# Side-chain changes in a minibinder against an actinomycete O-methyltransferase

A proline at the end of an exposed, hydrophobic strand marks this site on an O-methyltransferase from Actinomycetes. In the starting design, all three helices of an 88-residue minibinder met at that proline. The structures and outcomes described here were predicted computationally and have not been verified by experiment.

Target sequence: MVEIGTGTGVSGIHLMRGMRHDGVLTTVDTEPDRQQLAREAYREAGFAANRSRFIPGAALDVLPRLTDGAYDLVFCDGDRLEYLDYLDESLRLLRPGGVVCFEGAFAQGRALDAAHQDPESLTLRELLRAVRDSTRLSPVLLPTDDGLLCAVRRP

Starting binder sequence: GDDDDDDDDDDLDDDDDEDEDERRRRIVVRLKVVVIERIKEASPGLRPYVEASLENIYNLLENPEISLDTLVVLYRPLKASADKLRSQ

The two are predicted to dock like this:
């Protein structure tokens, strides 16, 4: 599984708790100091170091180096202005039946309201359209508090 | 120092004595319940989109190409949204 946006490790711990014991979480963040906090949090939660792979760097520099079709899940919680690019990379990274998820894709409703014209709201609105209109994806909206936009890669 | 008394809802994370097919079926049943509860609590702006997605949610849950790990991972944000509304 791939996580874009390591943060301090909260989402990564939740991802790893859902994975089988031999699964590896690859997690990407520009901030190595935050990744160090996340690494310690994973250790304190009881995960062996070989269950995770921390990659510092800009997601758009890192993702192209990851293996085609190798992943069950891509979880996007990075820069929302880059979400369309994450979608494109996820189509390459995911195996058929794999899932891409976008945290905060509705921006607490702003992405659904055309009155909001800020760059984030415009990007997210375009993301929603791209996922809906793609012939390669099956869109799913999961009813989290802010809505989790997911898409299943078709065979 | 671990605090072991309630480390998430163990109903979905533990696979102690269940085979994988039984665990998957239990997770799918729990996810369907959580989805319905969350639709009732959805904000007015999101509710029409979530309701329109319900068939796709069920298709995802029944899709054998989706790994059990992925189903469990997807459950945690749904449950966390219901339980941990203090993410502010």
């Amino acid at each position: 599984m791939v996580e874009i946006g390591t943060g301090t490790g909260v989402s990564g711990i939740h991802l790893m708790r859902g994975m089988r014991h031999d699964g590896v979480l690859t997690t990407v963040d520009t901030e190595p100091d935050r990744q160090q906090l996340a690494r310690e949090a994973y250790r304190e939660a009881g995960f062996a170091a070989n269950r995770s792979r921390f990659i510092p760097g800009a997601a758009l520099d890192v993702l192209p180096r990851l293996t085609d079709g190798a992943y069950d899940l891509v979880f996007c919680d990075g820069d929302r202005l880059e979400y369309l690019d994450y979608l494109d990379e996820s189509l390459r990274l995911l195996r058929p039946g794999g899932v891409v998820c976008f945290e905060g894709a509705f921006a607490q409703g702003r992405a659904l309201d055309a009155a909001h014209q800020d760059p984030e709201s415009l990007t997210l609105r375009e993301l929603l359209r791209a996922v809906r209109d793609s012939t390669r994806l099956s869109p799913v909206l999961l009813p989290t508090d802010d809505g989790l936009l997911c898409a299943v890669r078709r065979p | 120092g671990d605090d072991d008394d309630d480390d998430d809802d163990d109903d979905l994370d533990d696979d102690d004595d269940e085979d994988e097919d039984e665990r998957r079926r239990r997770i799918v049943v729990r996810l369907k319940v959580v989805v319905i509860e969350r639709i009732k609590e959805a904000s007015p702006g999101l509710r029409p989109y979530v309701e329109a997605s319900l068939e796709n949610i069920y298709n995802l849950l029944e899709n054998p190409e989706i790994s059990l790990d992925t189903l469990v991972v997807l459950y945690r944000p749904l449950k966390a949204s219901a339980d941990k509304l203090r993410s502010q």

Each candidate was made from, and compared with, the best design up to that point, called the parent. All changes were in the binder.

## 1. P77->K/L78->F

P77->K/L78->F left the binder with about the same predicted affinity, and the parent was kept. In helix 3, P77 had only grazed the target, whereas lysine reached target F75 and formed a salt bridge with E103. F78 covered target L142, P143 and T144, as leucine had. Binder R38 lost its hydrogen bond to the target P143 backbone and L74 left target L142, which may have offset the gains.

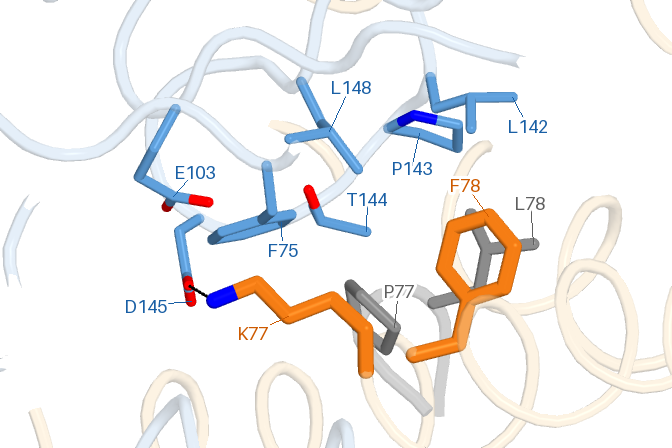
P77->K/L78->F near target F75, E103 and L142–T144, with old side chains gray, new ones orange and target residues blue. The close-ups each come from a single predicted structure, whose polar contacts are dashed; the text follows the consensus of the predictions, so the two can differ.

## 2. R38->K/D69->L

Once R38->K/D69->L was made, the binder was predicted to grip more loosely than the parent, which was retained. R38, in helix 1, had bonded to the target P143 backbone and paired with D145; D69, in helix 3, had paired with target R20 and bonded to its backbone. Leucine can make neither of aspartate's side-chain bonds, but with no reliable pose the cause remained uncertain.

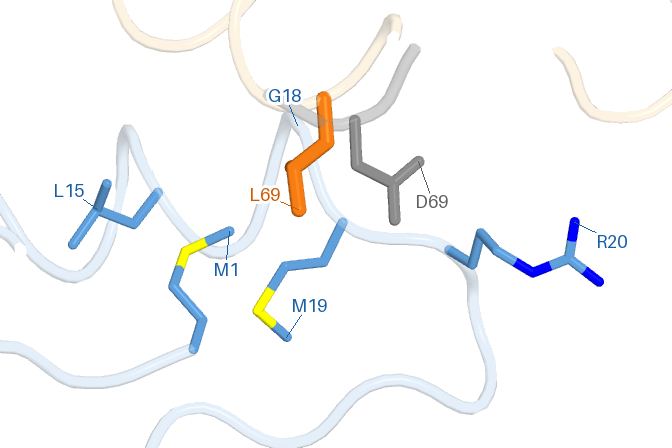
D69->L beside target G18, M19 and R20.

## 3. V50->M/D69->N

The predicted effect of V50->M/D69->N was weaker binding, and the pair was dropped. V50, in helix 2, had rested on target L141 and P143. Methionine is longer and more flexible, while asparagine removed the charge facing target R20. The binder could not be placed with confidence, and either change may have been responsible.

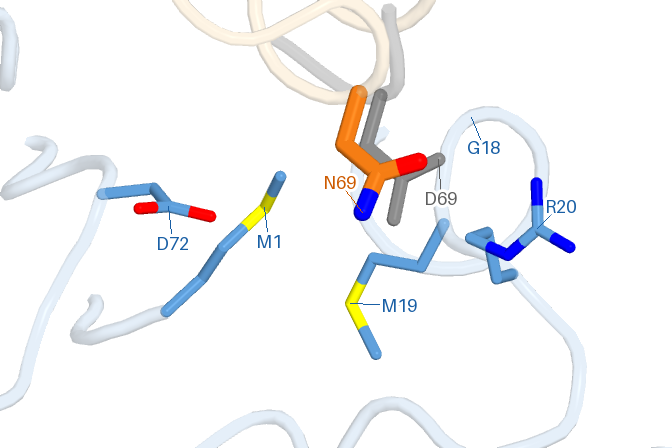
D69->N near target M19, R20 and D72.

## 4. V73->L/L78->K

Carrying V73->L/L78->K, the binder was predicted to bind worse than the parent, which stayed. Both helix 3 residues had occupied largely nonpolar surfaces: V73 against target M1, L15, G18 and L73, and L78 against L142–T144. No dependable pose emerged. Burying a lysine charge is a plausible cost, although the larger leucine may also have crowded its site.

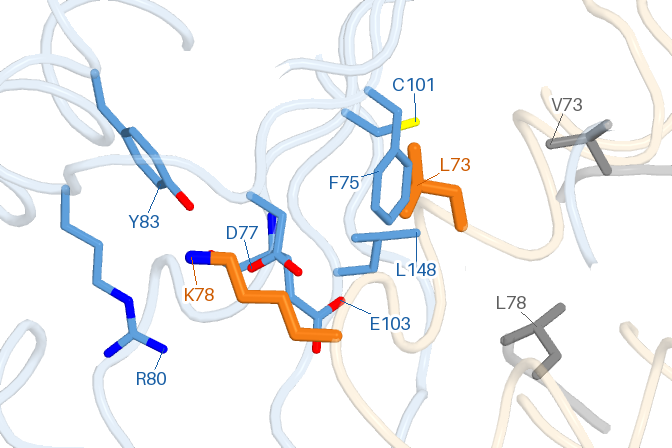
V73->L/L78->K laid onto the parent's pose, near target F75, C101, E103 and L148.

## 5. T70->V/R76->H

T70->V/R76->H left a stronger binder in the prediction, and this became the parent. In helix 3, valine kept threonine's contact with target V99 and added D72. H76 stayed on target R17 but gave up H14. Replacing a hydroxyl with a methyl beside V99 may have helped, as may removing a positive charge beside R17. The gain came although binder D69 lost its bond to the target R20 backbone.

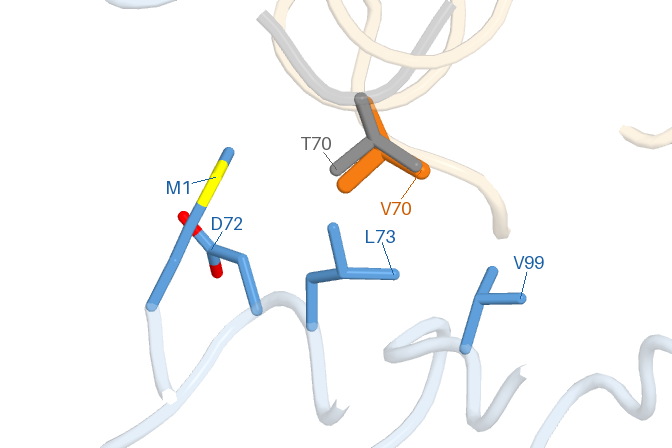
T70->V among target D72, L73 and V99.

## 6. V35->M/Y49->M

With V35->M/Y49->M in place, the modelled grip was looser than the parent's, so neither change was kept. M35, in helix 1, added target L142 to valine's contact with P143. M49, in helix 2, added target F106 and L141 to tyrosine's contact with L112. These broader contacts did not explain the loss, though ordering flexible methionines may carry a cost.

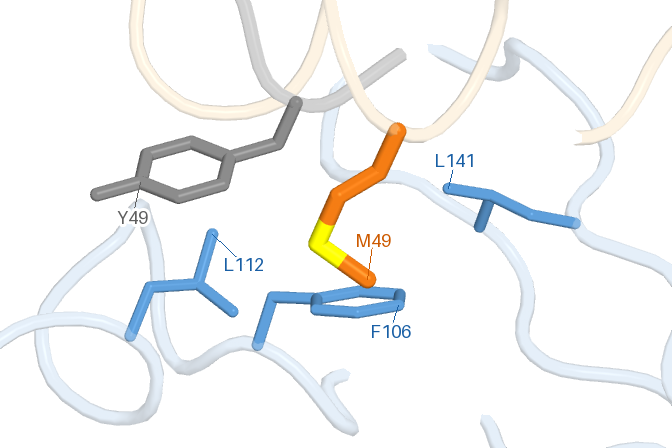
Y49->M near target F106, L112 and L141.

## 7. I57->V/L60->M

The expected effect of I57->V/L60->M was stronger binding, and both changes were carried forward. These helix 2 residues faced the target's exposed strand. The smaller V57 retained target V140 and L142 but released L141, while M60 added L142 to leucine's contacts with V140 and V152. Shortening one side chain may have let its longer neighbour settle onto the strand.

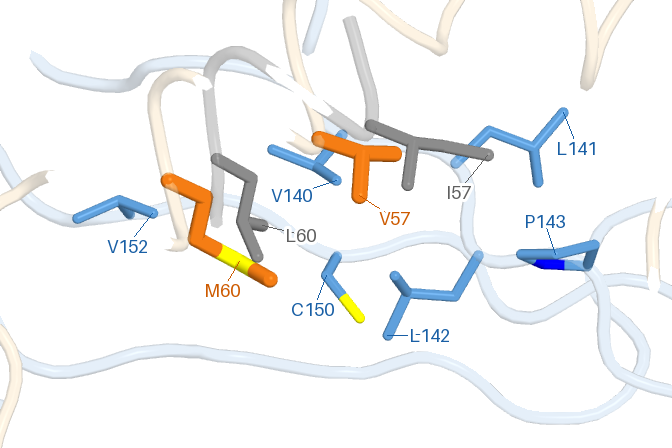
I57->V/L60->M against target V140, L141, L142 and V152.

## 8. V35->T/L46->P

Carrying V35->T/L46->P, the binder was computed to bind far worse than the parent, and was set aside. T35 still touched target P143, and P46, in helix 2, still touched F106. However, binder V50 shifted from target L141 toward F106, and L78 lost target T144. Proline may have distorted the helix, and threonine brought a hydroxyl to a nonpolar contact.

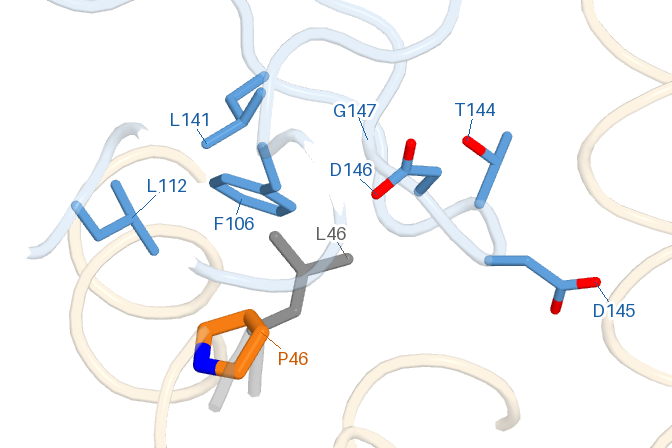
L46->P near target F106, L112 and L141.

## 9. V35->W/R38->M/I66->W

V35->W/R38->M/I66->W left a far weaker binder by prediction, and the parent stood. Tryptophans replaced V35, on target P143, and the loop residue I66, on target V99 and V152. Methionine could not reproduce the polar bonds of R38. Crowding by the large rings was plausible, but no trustworthy pose was available to show it.

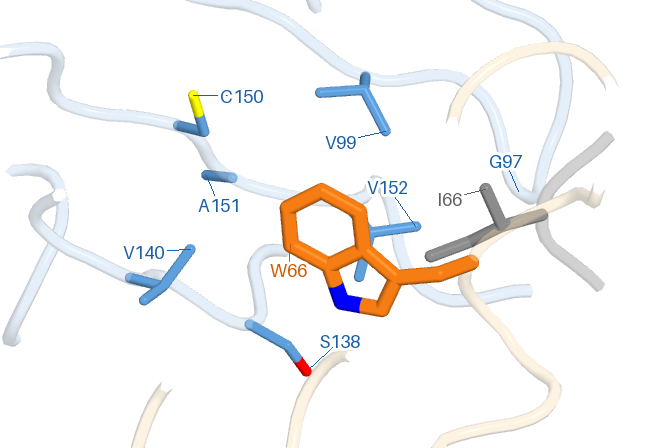
I66->W near target V99, V140 and V152.

## 10. V50->Y/E65->D

Once V50->Y/E65->D was made, the binder was predicted to hold more tightly, and it replaced the parent. Y50 kept valine's contacts with target L141 and P143 and extended to F106 and L142. In the loop, D65 made the same backbone hydrogen bond to target R95 as glutamate had. The ring's wider coverage was the likelier source of the gain, though it was not tested alone.

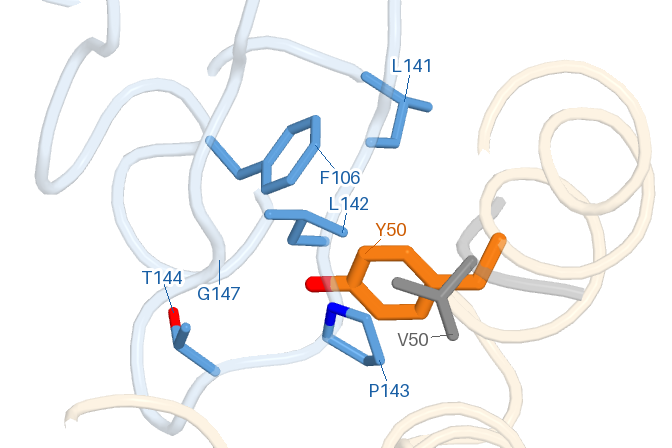
V50->Y among target F106 and L141–P143.

## 11. R38->A/D69->E

R38->A/D69->E was predicted to make binding neither stronger nor weaker, and was not adopted. A38 still touched target P143 but lost both the backbone bond and the D145 salt bridge. E69 kept the bond that D69 had regained to the target R20 backbone and added G18 and M19, while approaching the like-charged target D72. Arginine thus seemed dispensable at 38, unless glutamate compensated for it.

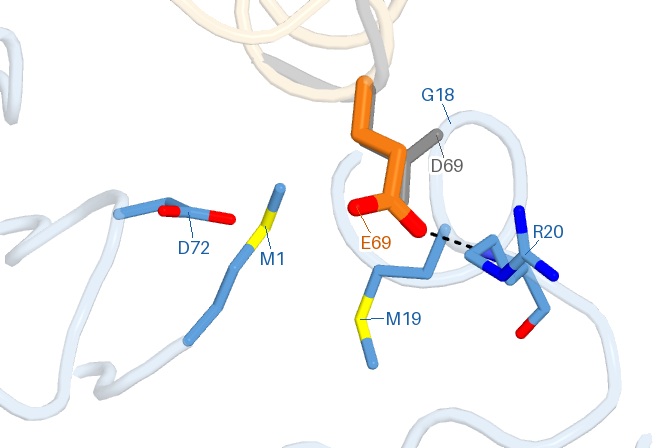
D69->E near target G18, M19, R20 and D72.

## 12. Y50->A/V70->F

Carrying Y50->A/V70->F, the binder was expected to bind far worse than the parent, which was kept. Alanine barely reached target L141 and P143, vacating the tyrosine's patch. F70 retained target L73 and V99 and exchanged D72 for C101, while binder I66 lost target V99 and L78 lost target L142. Both an emptied patch and displacement by phenylalanine could have contributed.

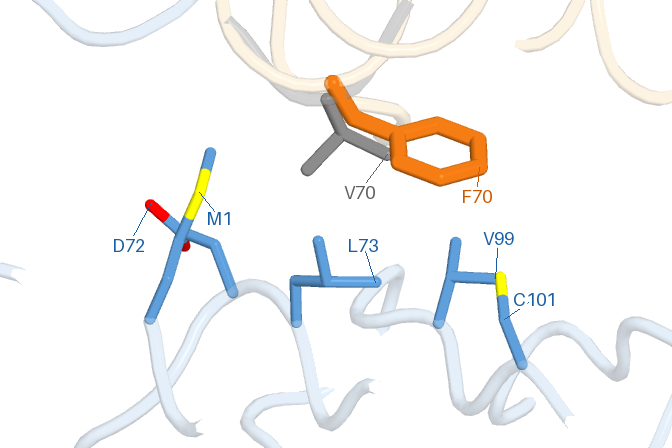
V70->F near target L73, V99 and C101.

## 13. L74->Y/H76->Y

L74->Y/H76->Y left the binder weaker in the model, and was discarded. In helix 3, Y74 extended beyond target L142 to C101, L148 and C150, but binder L78 lost its own hold on L142. Y76 touched target R17, whereas histidine in this parent had touched H14. The ring at 74 may have disturbed its neighbour or buried an unpaired hydroxyl.

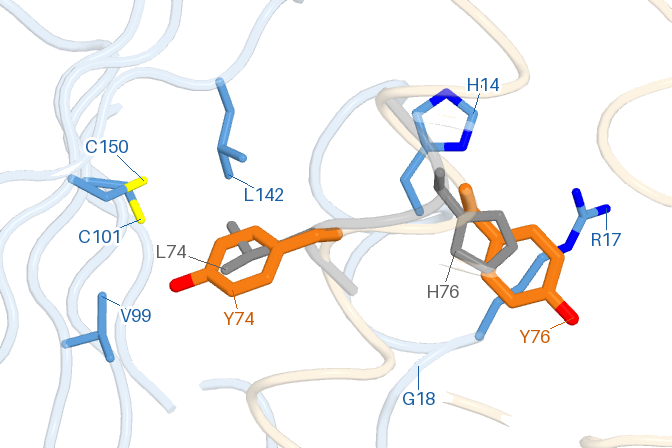
L74->Y/H76->Y near target H14, R17, C101, L142 and C150.

## 14. L46->I/S81->T

After L46->I/S81->T, the predicted grip was about as tight as that of the parent, which remained. Isoleucine only skimmed target F106, where leucine had packed. T81, in helix 3, kept serine's hydrogen bond to target D145 and packed against it, but lost the bond to its backbone. Both positions appeared to tolerate a close substitute.

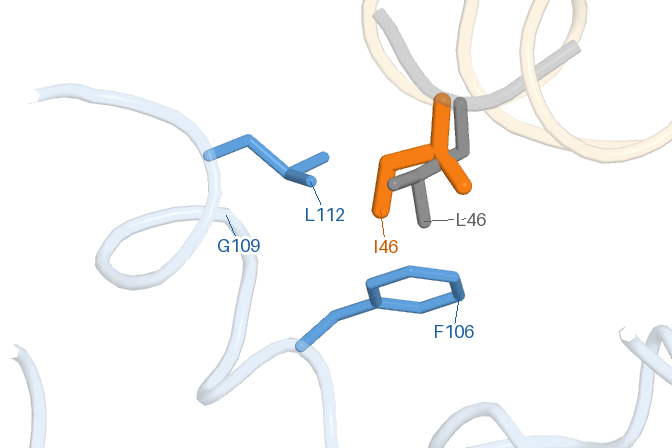
L46->I near target F106, G109 and L112.

## 15. S53->E/D65->G

The probable effect of S53->E/D65->G on modelled binding was to weaken it, and the parent was retained. E53, in helix 2, preserved serine's packing and backbone bond at target L141, and G65 still bonded to target R95. Binder N56 lost its bond to the target P139 backbone, while Y50 gained one to that of T144. The contacts explained little; a charge against the hydrophobic strand or a floppier loop may have been unfavorable.

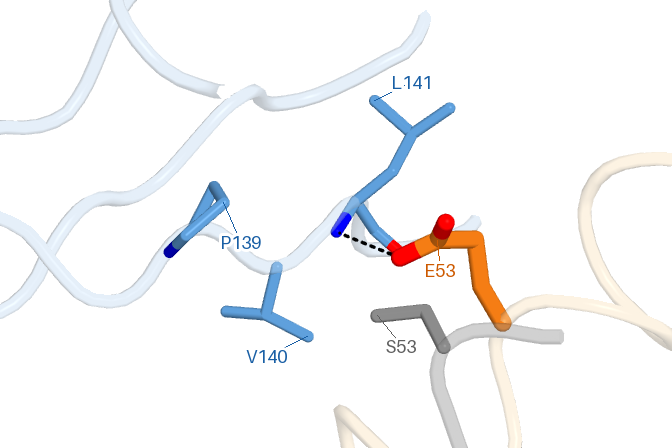
S53->E beside target P139, V140 and L141.

## 16. R38->N/N56->D/K84->R

Carrying R38->N/N56->D/K84->R, the binder was predicted to bind better, and it became the parent. N38 kept the packing and backbone bond at target P143 but gave up the salt bridge to D145. In helix 3, R84 formed that bridge instead, where lysine had scarcely reached. D56, in helix 2, lost the bond to the target P139 backbone. Dividing arginine's former roles between two helices may have outweighed that loss.

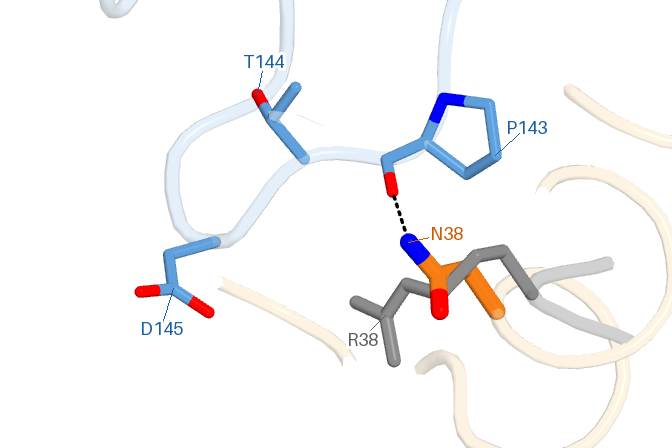
R38->N beside target P143, T144 and D145.

## 17. P77->L/S81->A

P77->L/S81->A left a binder with stronger predicted affinity, and was accepted. Leucine packed against target H14 and F75, where proline had contributed little. A81 stayed on target T144 without serine's bonds to D145, and binder Y50 gained hydrogen bonds to the target T144 and G147 backbone. Both new residues favor helices, so a steadier helix 3 may have complemented the added packing.

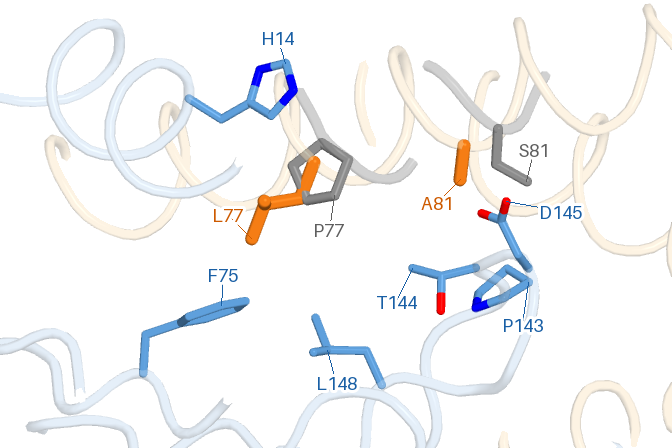
P77->L/S81->A near target H14, F75, T144 and D145.

## Final design and preferences of the site

Candidate 17 was the best overall, with a confidently modelled interface and far stronger predicted binding than the starting design. It combined the changes of candidates 5, 7, 10, 16 and 17.

Final binder sequence: GDDDDDDDDDDLDDDDDEDEDERRRRIVVRLKVVVIENIKEASPGLRPYYEASLEDVYNMLENPDISLDVLVVLYHLLKAAADRLRSQ

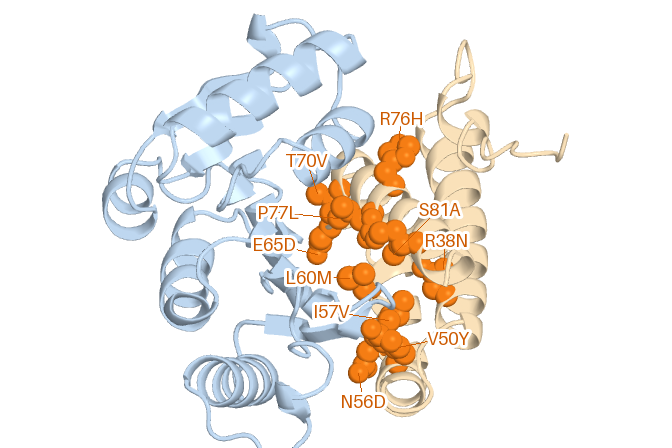
The final complex, with the target pale blue, the binder pale orange and side chains that differ from the start as orange spheres.

The predictions favored hydrophobic coverage of target V140–P143 by binder V35, V57, M60, L74 and L78, with tyrosine at 50 bridging to target F106 and bonding to the nearby backbone. They also favored aliphatic side chains at binder 66 and 70 against target V99, valine at 73 against target L15 and G18, and leucine at 77 against target H14 and F75.

The favored polar arrangement placed binder N38 and S53 on the target backbone at P143 and L141, an acidic residue at 69 beside target R20, and arginine at 84 opposite target D145.

Because changes came in groups, the cautions are tentative. The predictions disfavored candidates with large rings at binder 35, 66, 70 or 74, charges at 53 or 78, proline at 46, alanine at 50, or an uncharged residue at 69. Overall, they favored side chains sized to fit among their neighbours over those that simply touched more of the target.